# Side-chain swaps in a nanobody directed at a Vibrio DUF2383 protein

The helical site on this Vibrio DUF2383 domain-containing protein posed a problem of mixed chemistry. Aromatic and aliphatic groups lay among acids and lysines, so a binder had to cover nonpolar surface without stranding charges away from water. The binder was a 113-residue nanobody. All structures and outcomes below came from computation, and no affinity was measured.

Target sequence: MSNQNILSIVNLIKSGNIIYERAISNIKSDKMKNNLFDIYTVKKCAELKLRSLTYYAKNQQDEIPASYTINARERCIEAEEKNGTSNEDLYLMHLEGVEKKIISDIESLLTTTPNLEGKNKLQKVKNEMENCRDQIHRMREH

Starting nanobody: DVQLQASGGGSVQAGGSLRLSCVASQNISNFVQLGWYRQVPGSQRERVALITEKFTWYAGSVEGRFTISRDNAKNSIYLQMNNLKPEDSAVYYCRAISPDDYWGQGTQVTVSS

Predicted structure:
Amino acid sequence: MSNQNILSIVNLIKSGNIIYERAISNIKSDKMKNNLFDIYTVKKCAELKLRSLTYYAKNQQDEIPASYTINARERCIEAEEKNGTSNEDLYLMHLEGVEKKIISDIESLLTTTPNLEGKNKLQKVKNEMENCRDQIHRMREH
Amino acid sequence: DVQLQASGGGSVQAGGSLRLSCVASQNISNFVQLGWYRQVPGSQRERVALITEKFTWYAGSVEGRFTISRDNAKNSIYLQMNNLKPEDSAVYYCRAISPDDYWGQGTQVTVSS
């Protein structure tokens, strides 16, 4: 049961990373691209750290798309078509929302599963995602 | 634990070329990011070139002159440095993220005018 919940968080991170990839490819500001690239690296590392916790569930693999990030991607694509390719704040708004969702899902798992295997690693990843959220938020204030 | 061994530095005249090498103690195929940084005494390390599965990135000061590459069969990453300038003189460090963060010991590049 807990391995399935961790897998849903991994899928959310993986699916959200596609939005980072679109942002890096479409944003024109070199400074913004560099900051997003750094965050994207943290996100890819988080995916791998959490995937190691799902090892025992791998024999019954089940990939469920993260509908939240699918909706966020569609809103970014729609805005690109309407406003062109460089609406930086729209990308940052959706990325911040993805990070908030990831943090919320991790916190829910931590609080509802008192003997969660890998709790310390999951807490560390939550802290990293909080830092990602805060960095994106600071990029938006500019 | 990953060990990184950097080499290939040396002294060259401006306009010359050098190729830096960095050998990892284990397979690098699944590493998140590989890269080269440089440091002049009294300054922070600056990012020079990065390579991932999907992207390469170069500092503006080296774009068009430097090329990062990897050879997974040799567990190695490279930095081809062409048209070298005196301001490229620094200690160059390779870095690998696996997701843990590892640094090589550095190799000195000196470009004379």

Numbering runs sequentially along each chain rather than by an antibody scheme. In the starting model, the binder's CDR1 set V32 against target K44 and C45, and Q33 hydrogen-bonded to target T41. In CDR2, L50 and T52 lay on target F37, K54 paired with target E21, F55 covered target E21, I24, F37 and Y40, and W57 hydrogen-bonded to target N34. Framework R47 formed a salt bridge with target D38, and CDR3 P99 rested on target C45 and K49.

Each design was built from and compared with the template, the best sequence up to that point. Swapped positions always belong to the binder.

## N to D at position 30, Q to Y at 33, K to Y at 54

With these swaps, predicted engagement was severely impaired. N30 had made no steady contact, but the tyrosines replaced the hydrogen-bonding partner of target T41 and the charge partner of target E21. Those polar losses may have mattered, although the complex could not be modelled reliably.

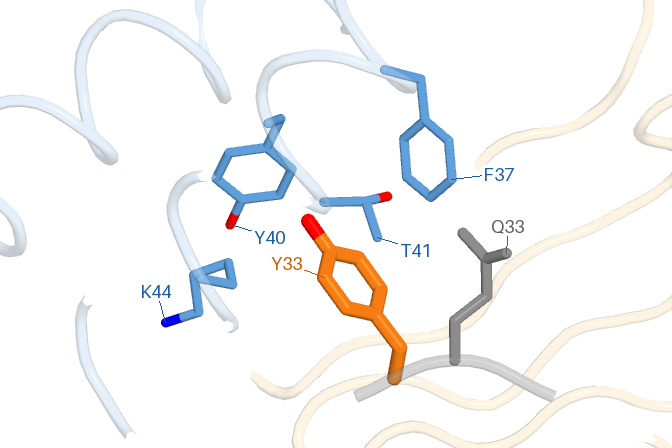
Q to Y at position 33 is shown with target F37, Y40, T41 and K44, with the old side chain gray, the new one orange and target residues blue. Dashes in these pictures mark polar contacts in a single prediction; a bond that most other predictions lack is treated as absent in the text.

## L to F at position 50, F to Y at 55, I to S at 97

Once these swaps were in the sequence, computed affinity was much lower. Two added bulk or a hydroxyl where the binder had met target F37, while serine shortened a CDR3 side chain that had grazed target T41 and C45. No dependable pose emerged to separate their effects.

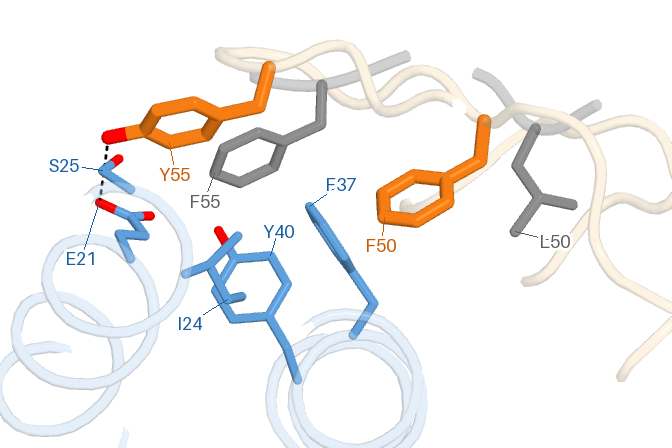
F to Y at position 55 and L to F at 50 are shown with target E21, I24, F37 and Y40.

## V to D at position 32, F to V at 55, W to H at 57

Against the template, this design was predicted to bind far worse, and its placement was uncertain. Aspartate put a charge where valine had packed against target K44 and C45. The other swaps shrank the aromatics that had met target F37 and N34, plausibly leaving less surface buried.

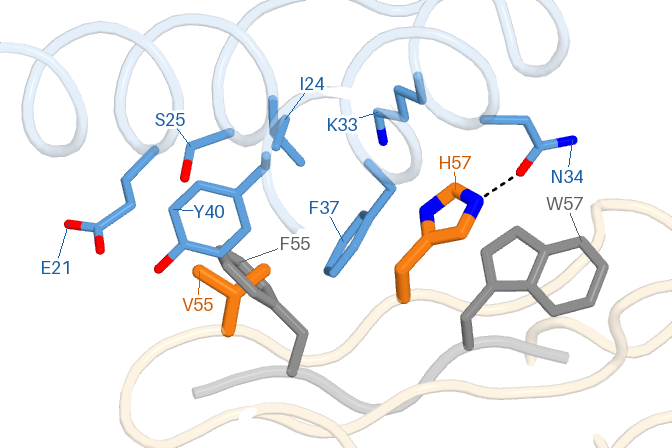
F to V at position 55 and W to H at 57 are shown with target I24, N34, F37 and Y40.

## T to G at position 52

Under this swap, modelled affinity moved downward. Threonine had leaned on target F37, whereas glycine made no steady contact. The lost packing, a more flexible CDR2 backbone, or both could have been responsible.

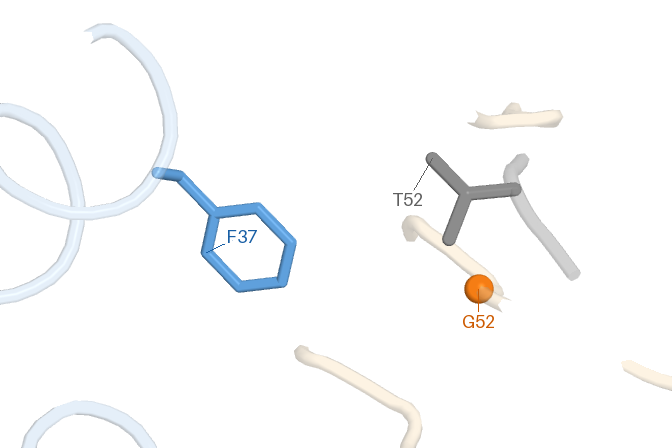
T to G at position 52 is shown with target F37.

## V to Y at position 32, K to N at 54, I to A at 97

This variant's predicted affinity decreased sharply. Tyrosine placed a large ring where valine had met target K44 and C45, asparagine removed the charge facing target E21, and alanine trimmed a side chain near target C45. Without a trustworthy pose, none could be singled out.

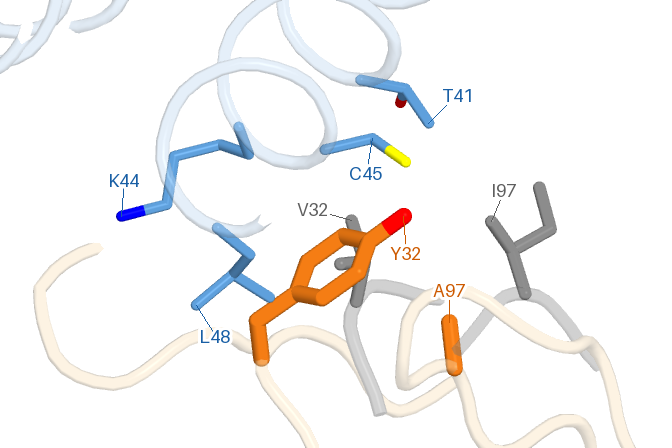
V to Y at position 32 and I to A at 97 are shown with target T41, K44, C45 and L48.

## T to S at position 52, P to V at 99, D to E at 101

These swaps were expected to make binding neither appreciably stronger nor weaker, and the template was kept. Serine lost the contact with target F37, while valine lay on target L48 and K49 instead of proline's C45 and K49. Neither acid at 101 held a steady contact. Either the F37 contact at 52 was dispensable or another swap offset its loss.

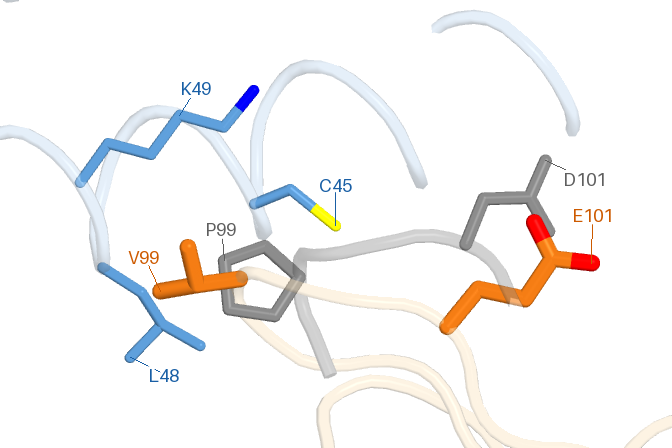
P to V at position 99 and D to E at 101 are shown with target C45, L48 and K49.

## I to E at position 97

With glutamate here, predicted engagement was greatly impaired, and no reliable arrangement was found. Isoleucine had only brushed target T41 and C45, yet this swap alone was enough. Neither neighbor offered a countercharge, so shedding water from a carboxylate was probably costly.

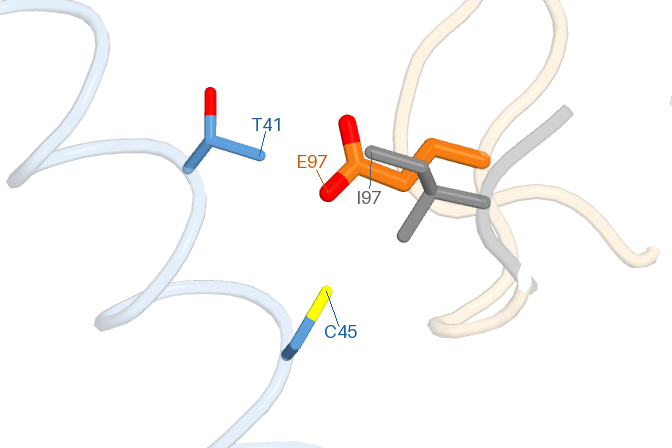
I to E at position 97 is shown with target T41 and C45.

## N to D at position 30, T to N at 52, P to V at 99

Once these swaps were in place, computed affinity was higher, and this design became the template. D30 made no steady contact, and N52 lightly touched target F37 and Y40. V99 again traded target C45 for L48 while keeping K49, and binder V32 also reached L48. Better coverage of that leucine may have helped, but V99 had also been present in a neutral design, so it could not take sole credit.

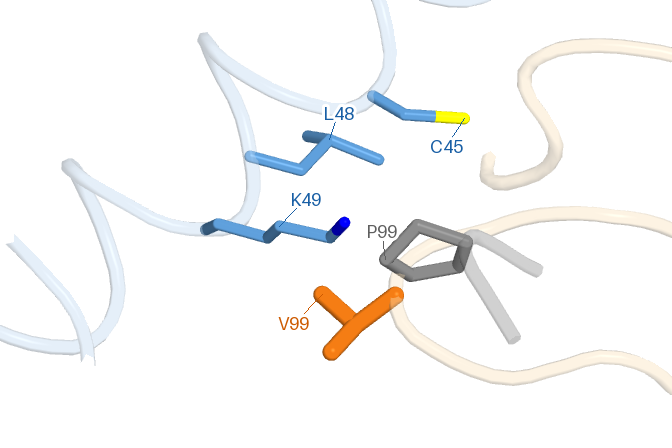
P to V at position 99 is shown with target C45, L48 and K49.

## V to L at position 32, V to D at 99

Relative to the new template, predicted binding was far worse, with no convincing pose. Both valines had packed on target L48. Leucine may have crowded the space that V32 filled among target T41, K44 and C45, and aspartate may have suited L48 poorly despite the nearby positive charge of target K49.

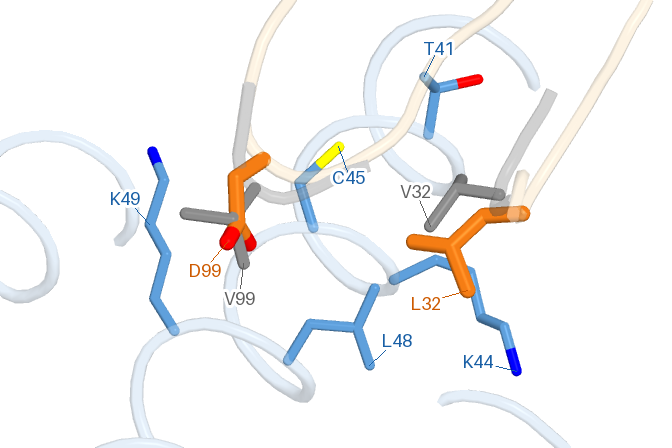
V to L at position 32 and V to D at 99 are shown with target K44, C45, L48 and K49.

## Q to K at position 33, L to V at 50, F to I at 55

Under these swaps, modelled affinity fell steeply. K33 kept the hydrogen bond to target T41, reached F37 and gained a salt bridge to D38. V50 still met target F37, and I55 retained phenylalanine's partners while adding Y40.

Elsewhere, binder R47 gained a hydrogen bond to target N34 and binder I97 settled on target T41. However, binder V32 lost target L48, K54 stopped packing on target E21, and W57 lost its hydrogen bond to target N34. The new contacts apparently did not compensate for the disturbed fit.

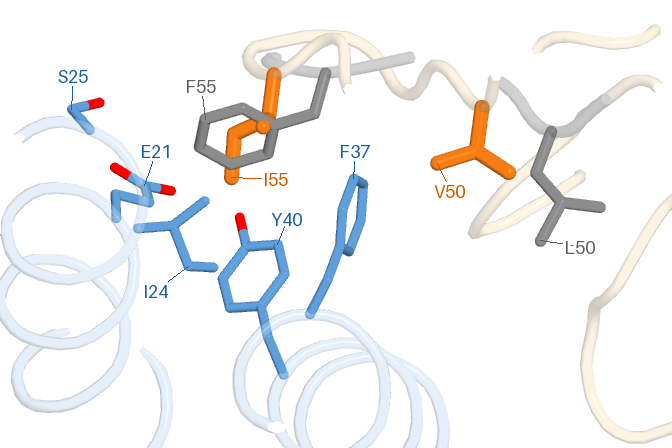
F to I at position 55 and L to V at 50 are shown with target E21, I24, F37 and Y40.

## V to D at position 32, F to R at 55, S to D at 98

This variant's computed affinity dropped heavily, and its pose was unresolved. Aspartates replaced two residues near target C45 and L48, and arginine replaced the ring lying on target I24 and F37. Charging these largely nonpolar contacts probably outweighed any attraction to target K44 or E21.

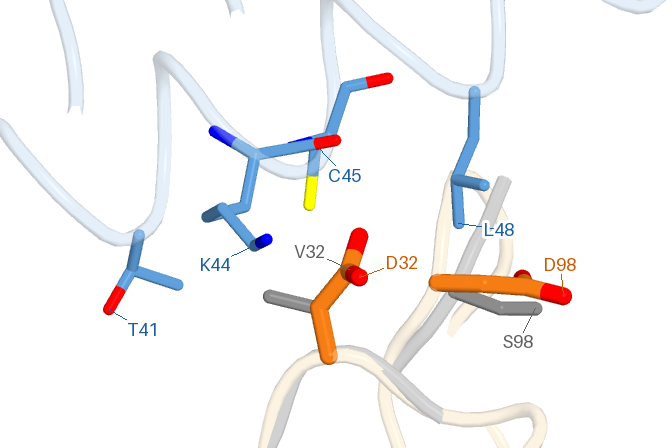
V to D at position 32 and S to D at 98 are shown with target K44, C45 and L48, with the variant laid onto the earlier design's pose.

## V to N at position 32, F to K at 55, I to F at 97

There was reason to expect much weaker binding from these swaps. Polar side chains replaced the nonpolar ones that had covered target L48 and F37, and a ring was introduced beside target C45. Any of these could have contributed, since the binder could not be placed with confidence.

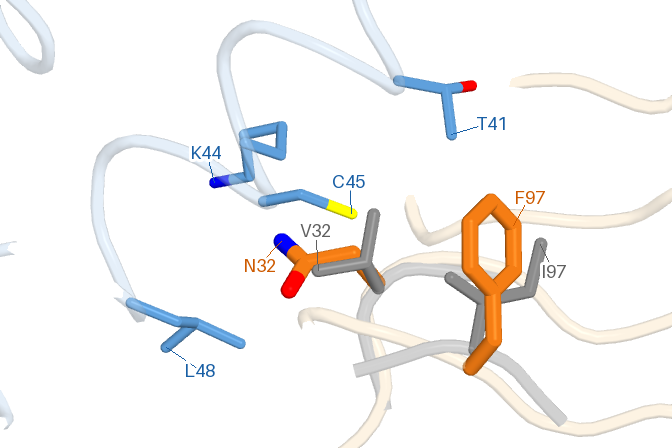
V to N at position 32 and I to F at 97 are shown with target T41, K44, C45 and L48, with the variant superposed on the earlier design's pose.

## N to G at position 52, F to L at 55, S to F at 98

With this combination, predicted engagement was badly impaired, and the geometry remained uncertain. Glycine, already unfavorable in place of threonine, removed a light contact with target F37 and Y40. Leucine lacked the flat face that had covered target I24 and F37, and phenylalanine added bulk where serine had skimmed target C45 and L48.

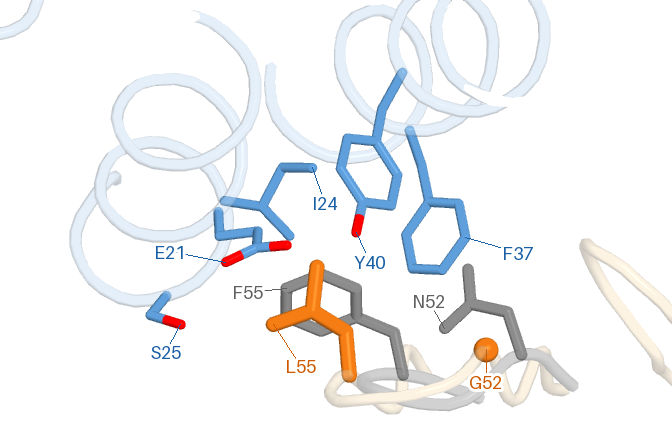
F to L at position 55 and N to G at 52 are shown with target E21, I24, F37 and Y40.

## I to L at position 97

Once leucine was in the sequence, computed affinity was higher, and the swap was carried forward. Isoleucine had only grazed target C45, whereas leucine packed against it. Binder V32 and Q33 gave up their packing on target T41, though the Q33 hydrogen bond remained. Moving the branch one carbon outward apparently fitted the cysteine better at the same volume.

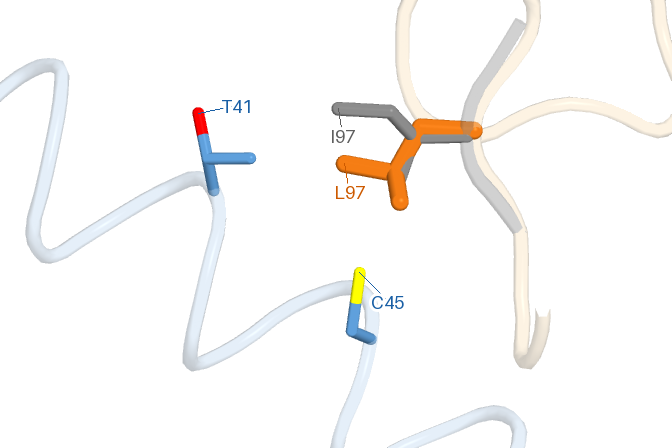
I to L at position 97 is shown with target T41 and C45.

## L to F at position 97

Compared with the leucine template, this design was predicted to bind far worse. Phenylalanine retained target C45 and added T41, so the contacts did not explain the result. The rigid ring may have been too large for the space.

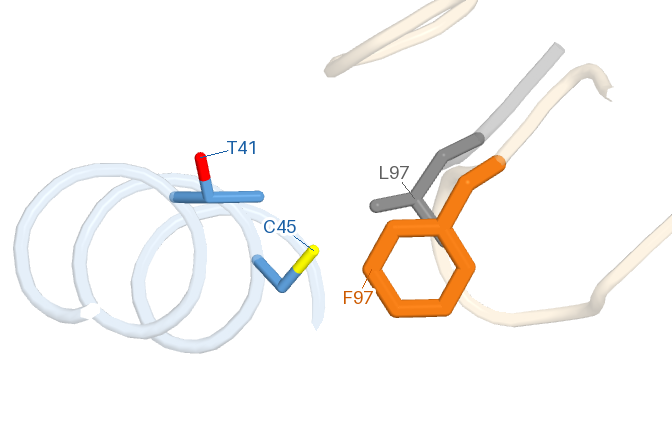
L to F at position 97 is shown with target T41 and C45.

## D to P at position 30, V to A at 32, F to S at 55

Under these swaps, modelled affinity declined greatly, and no credible pose remained. Proline constrained the backbone where aspartate had brushed target L48. Alanine and serine removed much of the material that had covered target C45, L48, I24 and F37, probably weakening both ends of the interface.

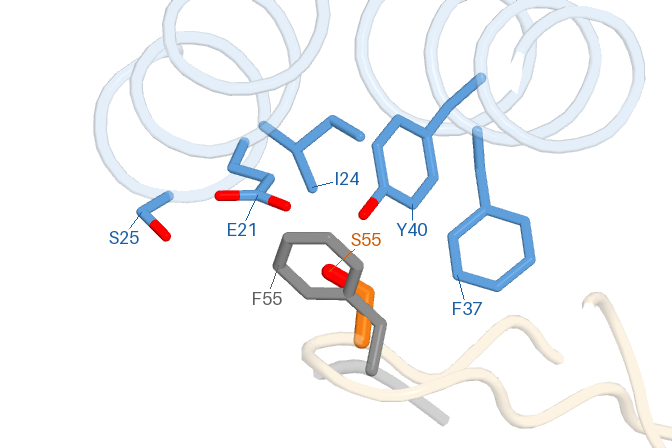
F to S at position 55 is shown with target E21, I24, F37 and Y40.

## S to A at position 98, D to E at 101

This variant's predicted affinity increased, and both swaps were retained. Alanine touched target C45 and L48 as lightly as serine had, and position 101 still had no steady partner. Unchanged contacts left the gain unexplained. Removing a hydroxyl beside nonpolar surface may have helped, but neither swap was tested alone.

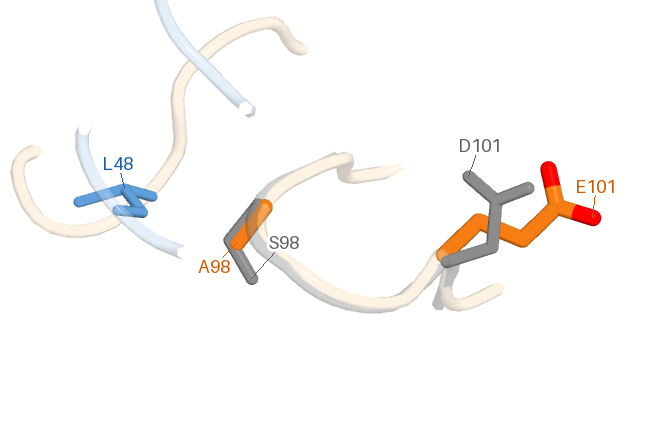
S to A at position 98 and D to E at 101 are shown with target L48.

## The resulting design and the preferences of the site

That last design was the best overall, with a confidently modelled interface and predicted binding far better than the starting nanobody's. It carried D30, N52, L97, A98, V99 and E101.

Final nanobody: DVQLQASGGGSVQAGGSLRLSCVASQNISDFVQLGWYRQVPGSQRERVALINEKFTWYAGSVEGRFTISRDNAKNSIYLQMNNLKPEDSAVYYCRALAVDEYWGQGTQVTVSS

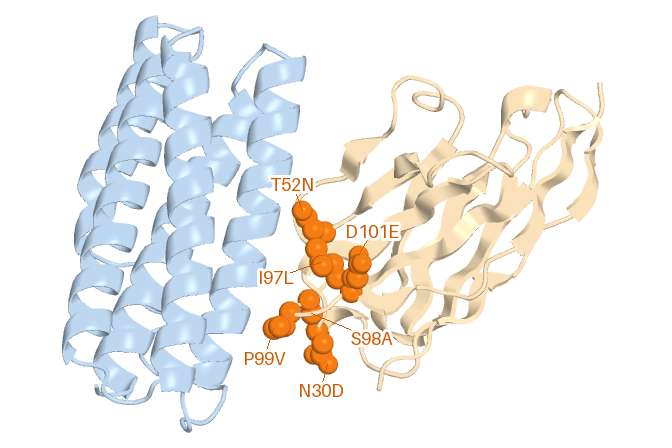
The whole final complex is shown with the target pale blue, the binder pale orange and side chains that differ from the start as orange spheres.

The predictions favored compact aliphatic groups on the target's C45 and L48 patch: binder V32 against K44, C45 and L48, L97 against C45, and V99 against L48 and K49. On the target's aromatic patch, they favored binder F55 across E21, I24, F37 and Y40, with L50 and W57 also on F37. The best model kept binder Q33 hydrogen-bonded to target T41, W57 to target N34, R47 paired with target D38, and K54 packed against target E21.

Single swaps argued against glycine at 52 and against glutamate or phenylalanine at 97. Every design that replaced V32 or F55 was predicted to bind far worse, although each carried other swaps too. Overall, the predictions favored preserving those two residues, refining CDR3 with small nonpolar side chains, and avoiding added charge or bulk beside target C45 and L48.